# Nanobody substitutions against the bacterial RNA-binding protein KhpA

Target: MHIMVDYKEALANIARAIVDKPEEVRVTEKENTSAAITLELSVAPDDMGKVIGKHGRIAQAIRQIMRTASAGGKRIIVDIR

Starting nanobody, numbered sequentially: QVQLQESGGGLVQPGGSLRLSCAASGFTLDYTEMSWVRQAPGEGREWVSSIIWSSGDTEYADSVKGRFTIARDNVKNTLYLLMDSLKSDDTAVYYCAREGVFSQRPDSWGQGTQVTVSS

Modelled complex:
Amino acid sequence: MHIMVDYKEALANIARAIVDKPEEVRVTEKENTSAAITLELSVAPDDMGKVIGKHGRIAQAIRQIMRTASAGGKRIIVDIR
Amino acid sequence: QVQLQESGGGLVQPGGSLRLSCAASGFTLDYTEMSWVRQAPGEGREWVSSIIWSSGDTEYADSVKGRFTIARDNVKNTLYLLMDSLKSDDTAVYYCAREGVFSQRPDSWGQGTQVTVSS
């Protein structure tokens, strides 16, 4: 059921598949508490609209994927910068 | 103006059940993630559960999995938290919150509703 997932690399790869400047994608771990891990996704400014998406739908989809990947583990919080 | 109003708290015995409600207005729920967060006396705020409004996908803190159920009613624009098998550790003020789009953290919340589980 639970498998070890490199959450930073997983998130980075999802973003790289969406954006025009994949070389500018960065993921950092902002916080790691007993309750949650917070990842910060950074993209080129002109790619921000691609990762947010219309009505926030792409951001929601990214967060949904990370929830599935983290099943059985800590909550993963995704901040987009 | 975003408005969130929690209700349904109260005093309950261990093992008991409660349903919390959160009436939401002033924004389009279809594009939001909503959550319940609680704060026990003398402690920081603890995330309890979240739901992505459009898809209905849910997530729960380990401390409440199997006991709490988050739910939504699109017709009434109301978020629920169904709490079963309550324990003394669940005593807290419970807040309904809207999560931010850029930061996945509450950007709005209500005044809270007190839940007290007494032995």

All structures and binding effects here come from computation, not experiment.

## Round 1: S103G/R105K

In the nanobody's CDR3 loop, S103 grazes target R63 and D79, while R105 forms salt bridges with target E31 and D79. What does S103G/R105K do?

Predicted affinity is lower than for the starting design, which remains the reference. No reliable binding mode emerges. Glycine may loosen the loop, and lysine may bridge two carboxylates less well than arginine.

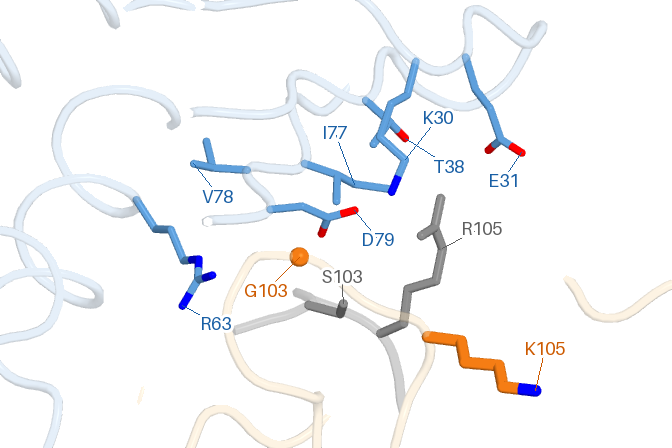
S103G/R105K laid onto the earlier pose near target E31, R63 and D79, with old side chains gray, new ones orange and target residues blue. Dashes in these pictures mark polar contacts in a single prediction; a bond that most other predictions lack is treated as absent in the text.

## Round 2: S50P

The nanobody's S50, in CDR2, lightly touches target R75. How does S50P fare?

It is predicted to be deleterious. The complex is uncertain, but proline lacks a backbone NH and may disturb the strand leading into CDR2.

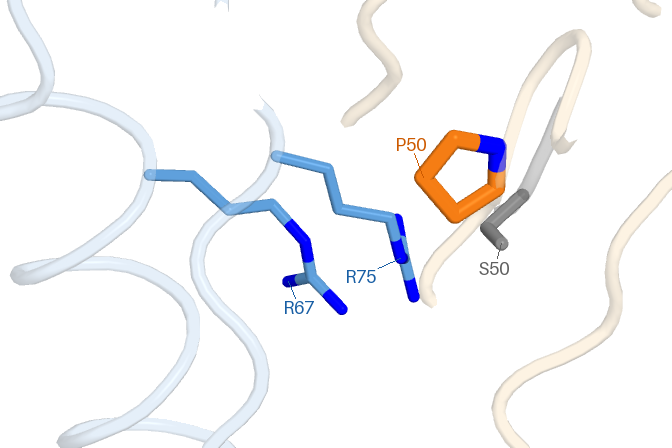
S50P near target R67 and R75.

## Round 3: S54G/S55D

CDR2 residues S54 and S55 skim target Q60 and Q64, respectively. What follows from S54G/S55D?

The variant is predicted to bind more weakly. It has no dependable placement on KhpA, so contacts cannot explain the loss.

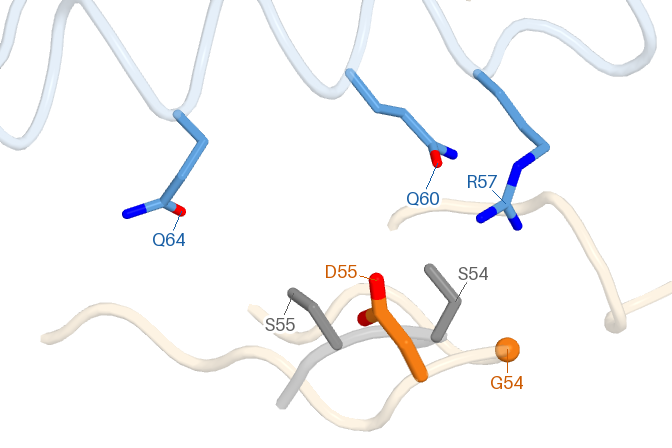
S54G/S55D near target R57, Q60 and Q64.

## Round 4: E33D/S50Y

The nanobody's E33, in CDR1, forms a salt bridge with target R67, and its S50 brushes target R75. What about E33D/S50Y?

The pair is expected to reduce affinity, and the binding mode is unresolved. Aspartate may fall short of target R67, or tyrosine may crowd the interface.

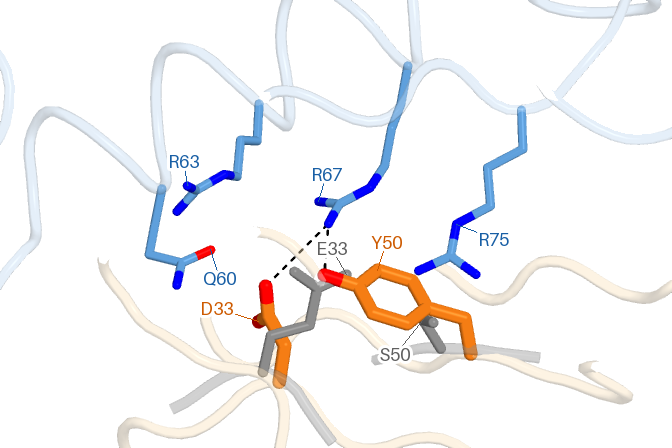
E33D/S50Y near target R67 and R75.

## Round 5: I52L/G100S

The nanobody's I52, in CDR2, grazes target Q60, Q64 and R67, while G100 in CDR3 just reaches target R63. How does I52L/G100S compare?

Predicted affinity is higher, making this the reference. Leucine packs against the residues isoleucine only grazed, while serine's contact stays marginal. Nanobody Q104 gains a hydrogen bond to target R63 and loses its backbone bond to target D79. Altered branching or a less flexible CDR3 could be responsible.

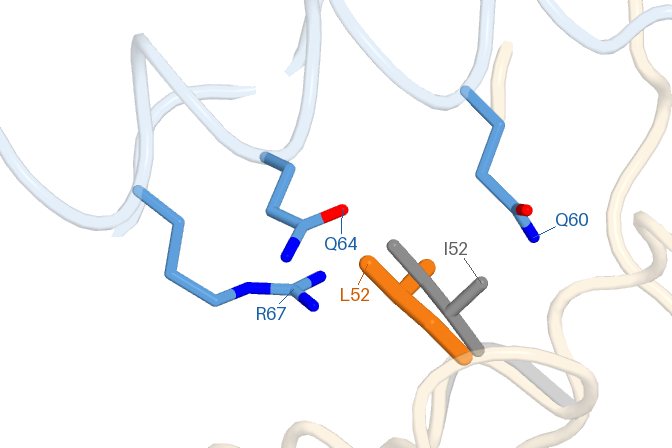
I52L beside target Q60, Q64 and R67.

## Round 6: L52V/F102Y

Nanobody L52 rests against target Q60, Q64 and R67. In CDR3, F102 lies against target I52, and its backbone hydrogen-bonds to target R63 and the backbone of target I80. What does L52V/F102Y bring?

This variant is predicted to bind more tightly and becomes the reference. Tyrosine keeps phenylalanine's contacts and also packs against target M48. Valine makes only light contact, and nanobody D57 loses its hydrogen bond to target Q64. The aromatic packing may outweigh these losses, though neither substitution is tested alone.

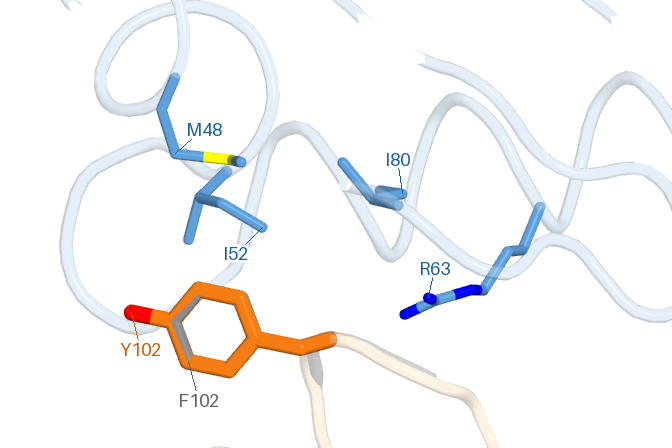
F102Y beside target M48, I52, R63 and I80.

## Round 7: S54L/Y102W

Nanobody S54 skims target Q60, while nanobody Y102 covers target M48 and I52. How do the larger side chains of S54L/Y102W fare?

They are expected to reduce affinity greatly. Tryptophan retains tyrosine's contacts, leucine grazes target R57, and nanobody D57 stops packing against target Q64. These modest shifts do not explain so large a loss.

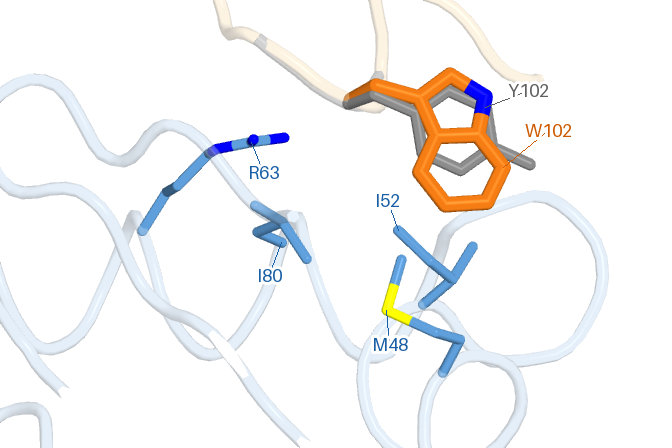
Y102W beside target M48, I52, R63 and I80.

## Round 8: S103K

Nanobody S103 lightly touches target R63, I77, V78 and D79. With that aspartate nearby, what does S103K do?

Predicted affinity is far lower, with no well-defined complex. Lysine may be too long to fit beside the target strand, despite its complementary charge.

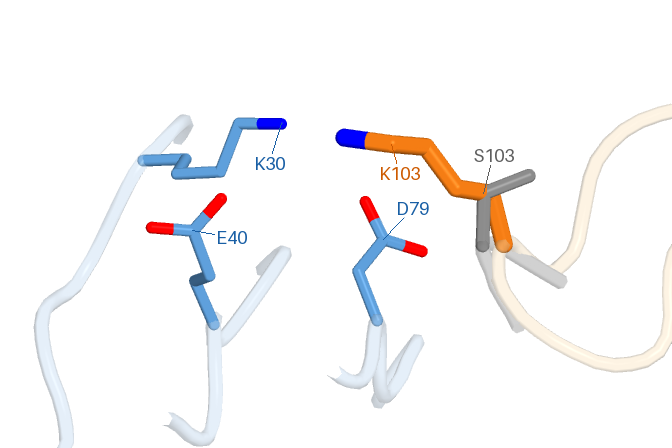
S103K near target K30, E40 and D79.

## Round 9: V52K/Y102L

Nanobody V52 brushes target Q60 and R67, and the ring of nanobody Y102 meets target M48 and I52. What happens with V52K/Y102L?

The variant is predicted to bind much more weakly and cannot be placed reliably. Lysine may repel target R67, and leucine may substitute poorly for a flat ring.

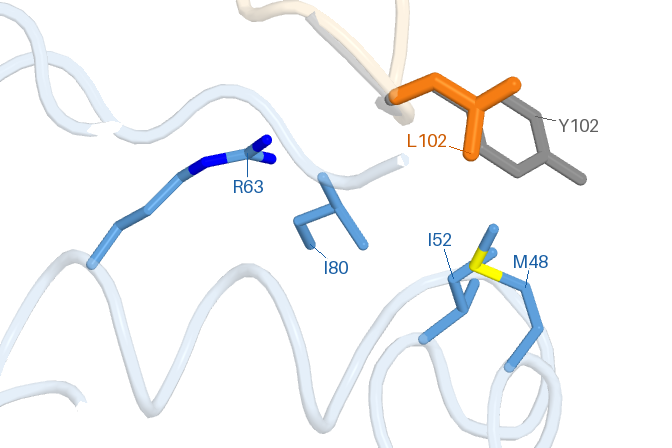
Y102L near target M48, I52, R63 and I80.

## Round 10: V101E

In CDR3, V101 sits against target G56, and its backbone hydrogen-bonds to target R63. What is the effect of V101E?

It is predicted to be strongly deleterious. The backbone bond survives, but the packing disappears. Glutamate probably pays for shedding water here without earning a salt bridge in return.

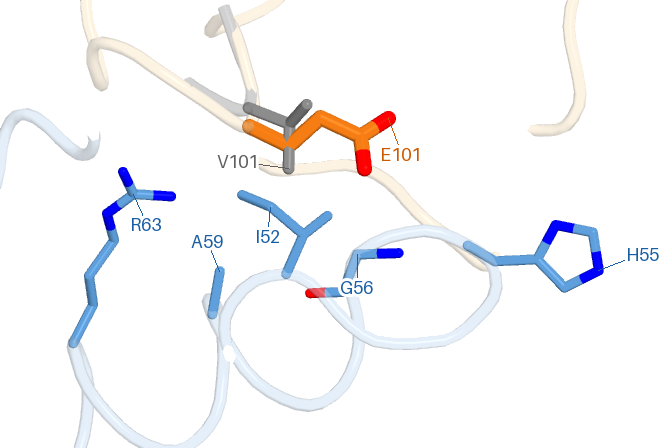
V101E near target I52, G56 and R63.

## Round 11: Y31M/D57S

In CDR1, Y31 leans on target H55 and makes a backbone hydrogen bond to target Q60. In CDR2, D57 rests against target Q64. How does Y31M/D57S compare?

Predicted affinity is about the same, so the reference stays. Methionine keeps the packing but loses the backbone bond. Nanobody S57 and S54 now hydrogen-bond to target Q64 and Q60, respectively, which may compensate.

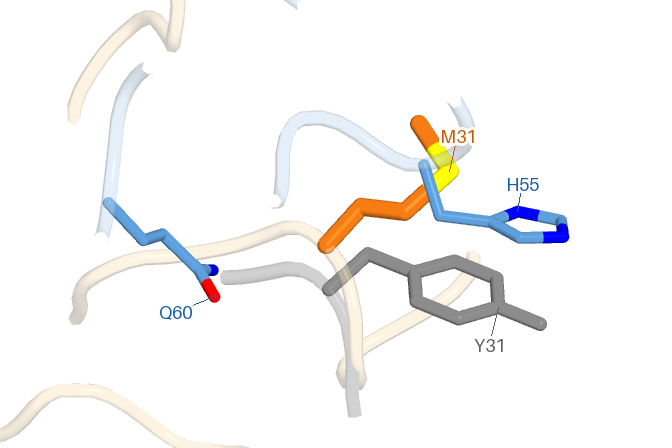
Y31M beside target H55 and Q60.

## Round 12: E59D/Y102K

In CDR2, E59 lies along target R67 and forms salt bridges with it and target R75. Nanobody Y102 covers target M48 and I52. What does E59D/Y102K do?

The pair is expected to reduce affinity. The shorter aspartate loses both salt bridges. Lysine keeps the backbone bonds and contact with target M48, while nanobody V101 takes over packing against target I52. The missing bridges are a likely cost, though losing the ring may also matter.

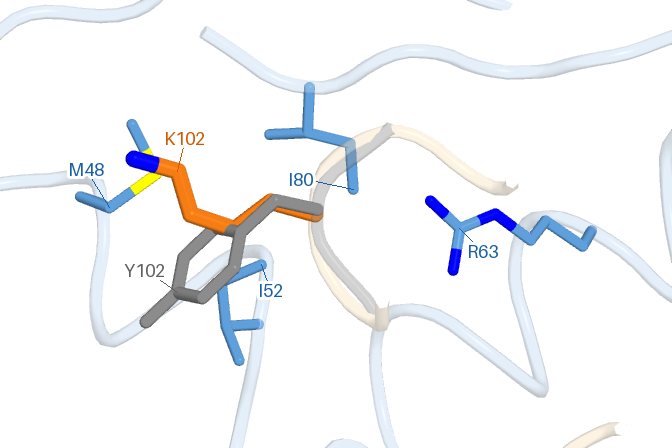
Y102K near target M48, I52, R63 and I80.

## Round 13: E59Y/E99A

Nanobody E59 pairs with target R67 and R75, whereas E99 in CDR3 has no persistent target contact. What follows from E59Y/E99A?

Predicted affinity is much lower, and the binding mode is uncertain. Removing two acids plausibly weakens attraction to this arginine-rich surface; the alanine could also alter CDR3's shape.

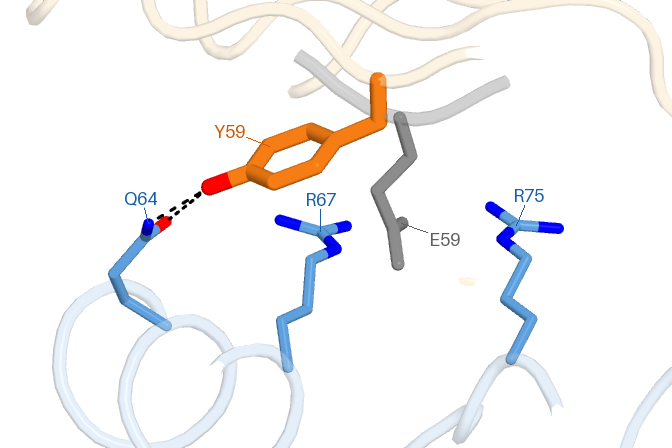
E59Y near target Q64, R67 and R75.

## Round 14: S50L/Q104V

In the reference, nanobody S50 hydrogen-bonds to target R75. In CDR3, Q104 packs against target R63 and I77, hydrogen-bonding to that arginine and the backbone of target V78. How does S50L/Q104V fare?

It is predicted to bind far more weakly, with no trustworthy arrangement on KhpA. Neither new side chain can form hydrogen bonds, which probably accounts for the loss.

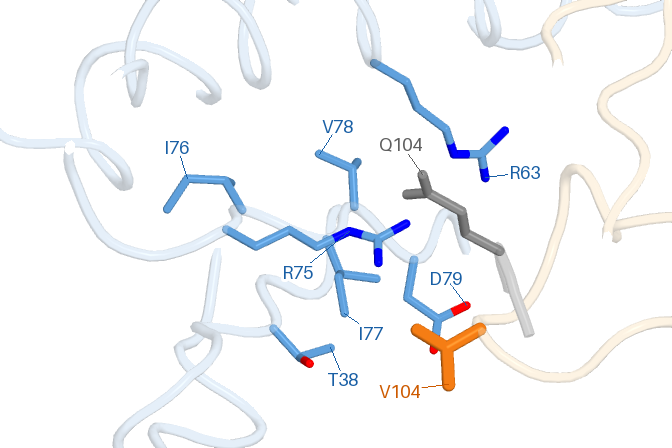
Q104V near target R63, I77 and V78.

## Round 15: S54R/Y102H

Nanobody S54 just reaches target Q60, and nanobody Y102 rests on target M48 and I52. What about S54R/Y102H?

The pair is predicted to be roughly neutral and is not carried forward. Histidine keeps the backbone bonds and packs against target I52 but no longer target M48, while arginine brings a like charge near target R57. New packing of nanobody V101 against target I52 may offset these costs.

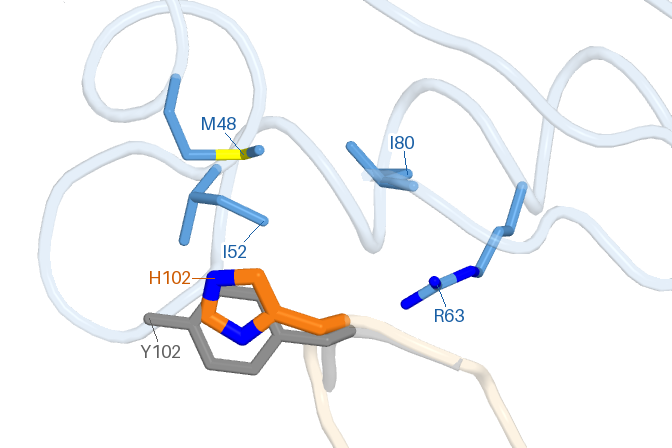
Y102H near target M48, I52, R63 and I80.

## Round 16: S103T

Nanobody S103 makes glancing contact with target R63, I77, V78 and D79. What does the extra methyl group of S103T do?

It is expected to enhance affinity, and the variant becomes the reference. Threonine packs against target D79, and nanobody R105 gains a hydrogen bond to target T38, although nanobody D57 loses its packing against target Q64. A small β-branched residue may both fill space and steady an extended backbone beside the target strand.

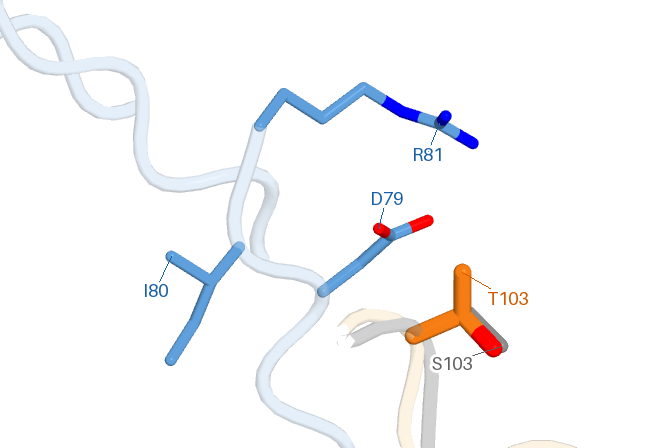
S103T beside target D79, I80 and R81.

## Round 17: V52I/T103S

Nanobody V52 grazes target Q60 and R67, while nanobody T103 sits against target D79. How does V52I/T103S compare?

Predicted affinity is far lower. Serine makes only light contacts, although isoleucine packs against target Q64 and nanobody D57 regains its hydrogen bond there. Round 16 implicates the lost threonine, and the size of the drop suggests that isoleucine also fits less well than valine.

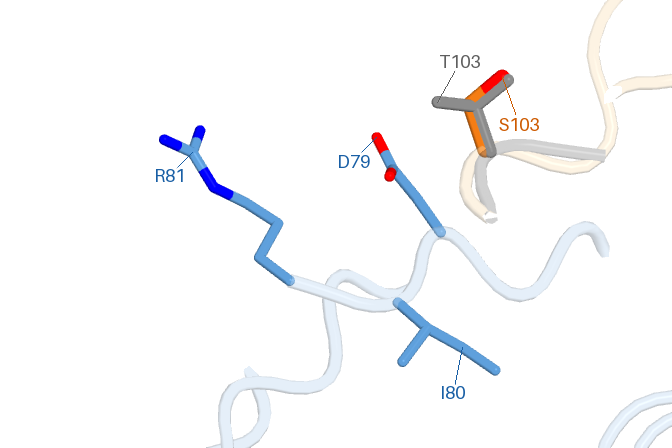
T103S beside target D79, I80 and R81.

## The design with I52V/G100S/F102Y/S103T

The round 16 variant is the best overall and is predicted to bind far more tightly than the starting nanobody, through a confidently modelled interface.

Its sequence: QVQLQESGGGLVQPGGSLRLSCAASGFTLDYTEMSWVRQAPGEGREWVSSIVWSSGDTEYADSVKGRFTIARDNVKNTLYLLMDSLKSDDTAVYYCARESVYTQRPDSWGQGTQVTVSS

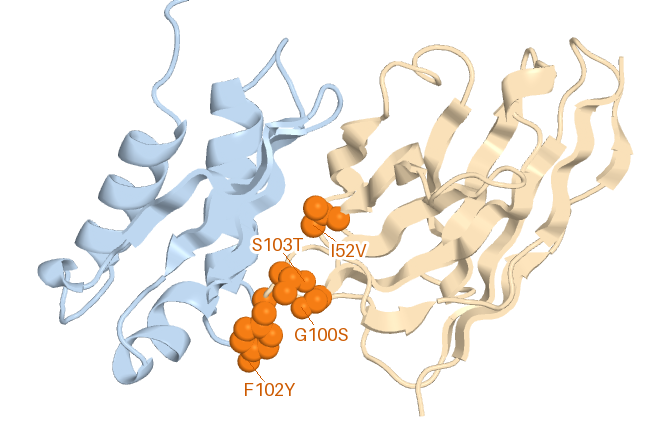
The whole complex, with KhpA pale blue, the nanobody pale orange and the I52V/G100S/F102Y/S103T side chains as orange spheres.

## What KhpA wants from a binder

The predictions favor a CDR3 that hydrogen-bonds to target R63 and the backbone of target V78 and I80. On the nanobody, that goes with nonpolar V101, a medium-sized ring such as Y102 over target M48 and I52, compact T103 against target D79, and polar Q104. Nanobody R105 adds a salt bridge to target E31.

Elsewhere, they favor acids that reach the target's arginines: nanobody D30 to target R57, nanobody E33 to target R67, and nanobody E59 to target R67 and R75. Framework W47 also packs against target R75. Small side chains appear to suit nanobody positions 50 and 52, while position 31 can meet target H55 with tyrosine or methionine.

The clearest nanobody substitutions to avoid, by prediction, are V101E, S103K and S50P. Paired substitutions argue less directly against shortening or removing the interface glutamates, placing bulk at position 50, using tryptophan or leucine at 102, and making 104 nonpolar.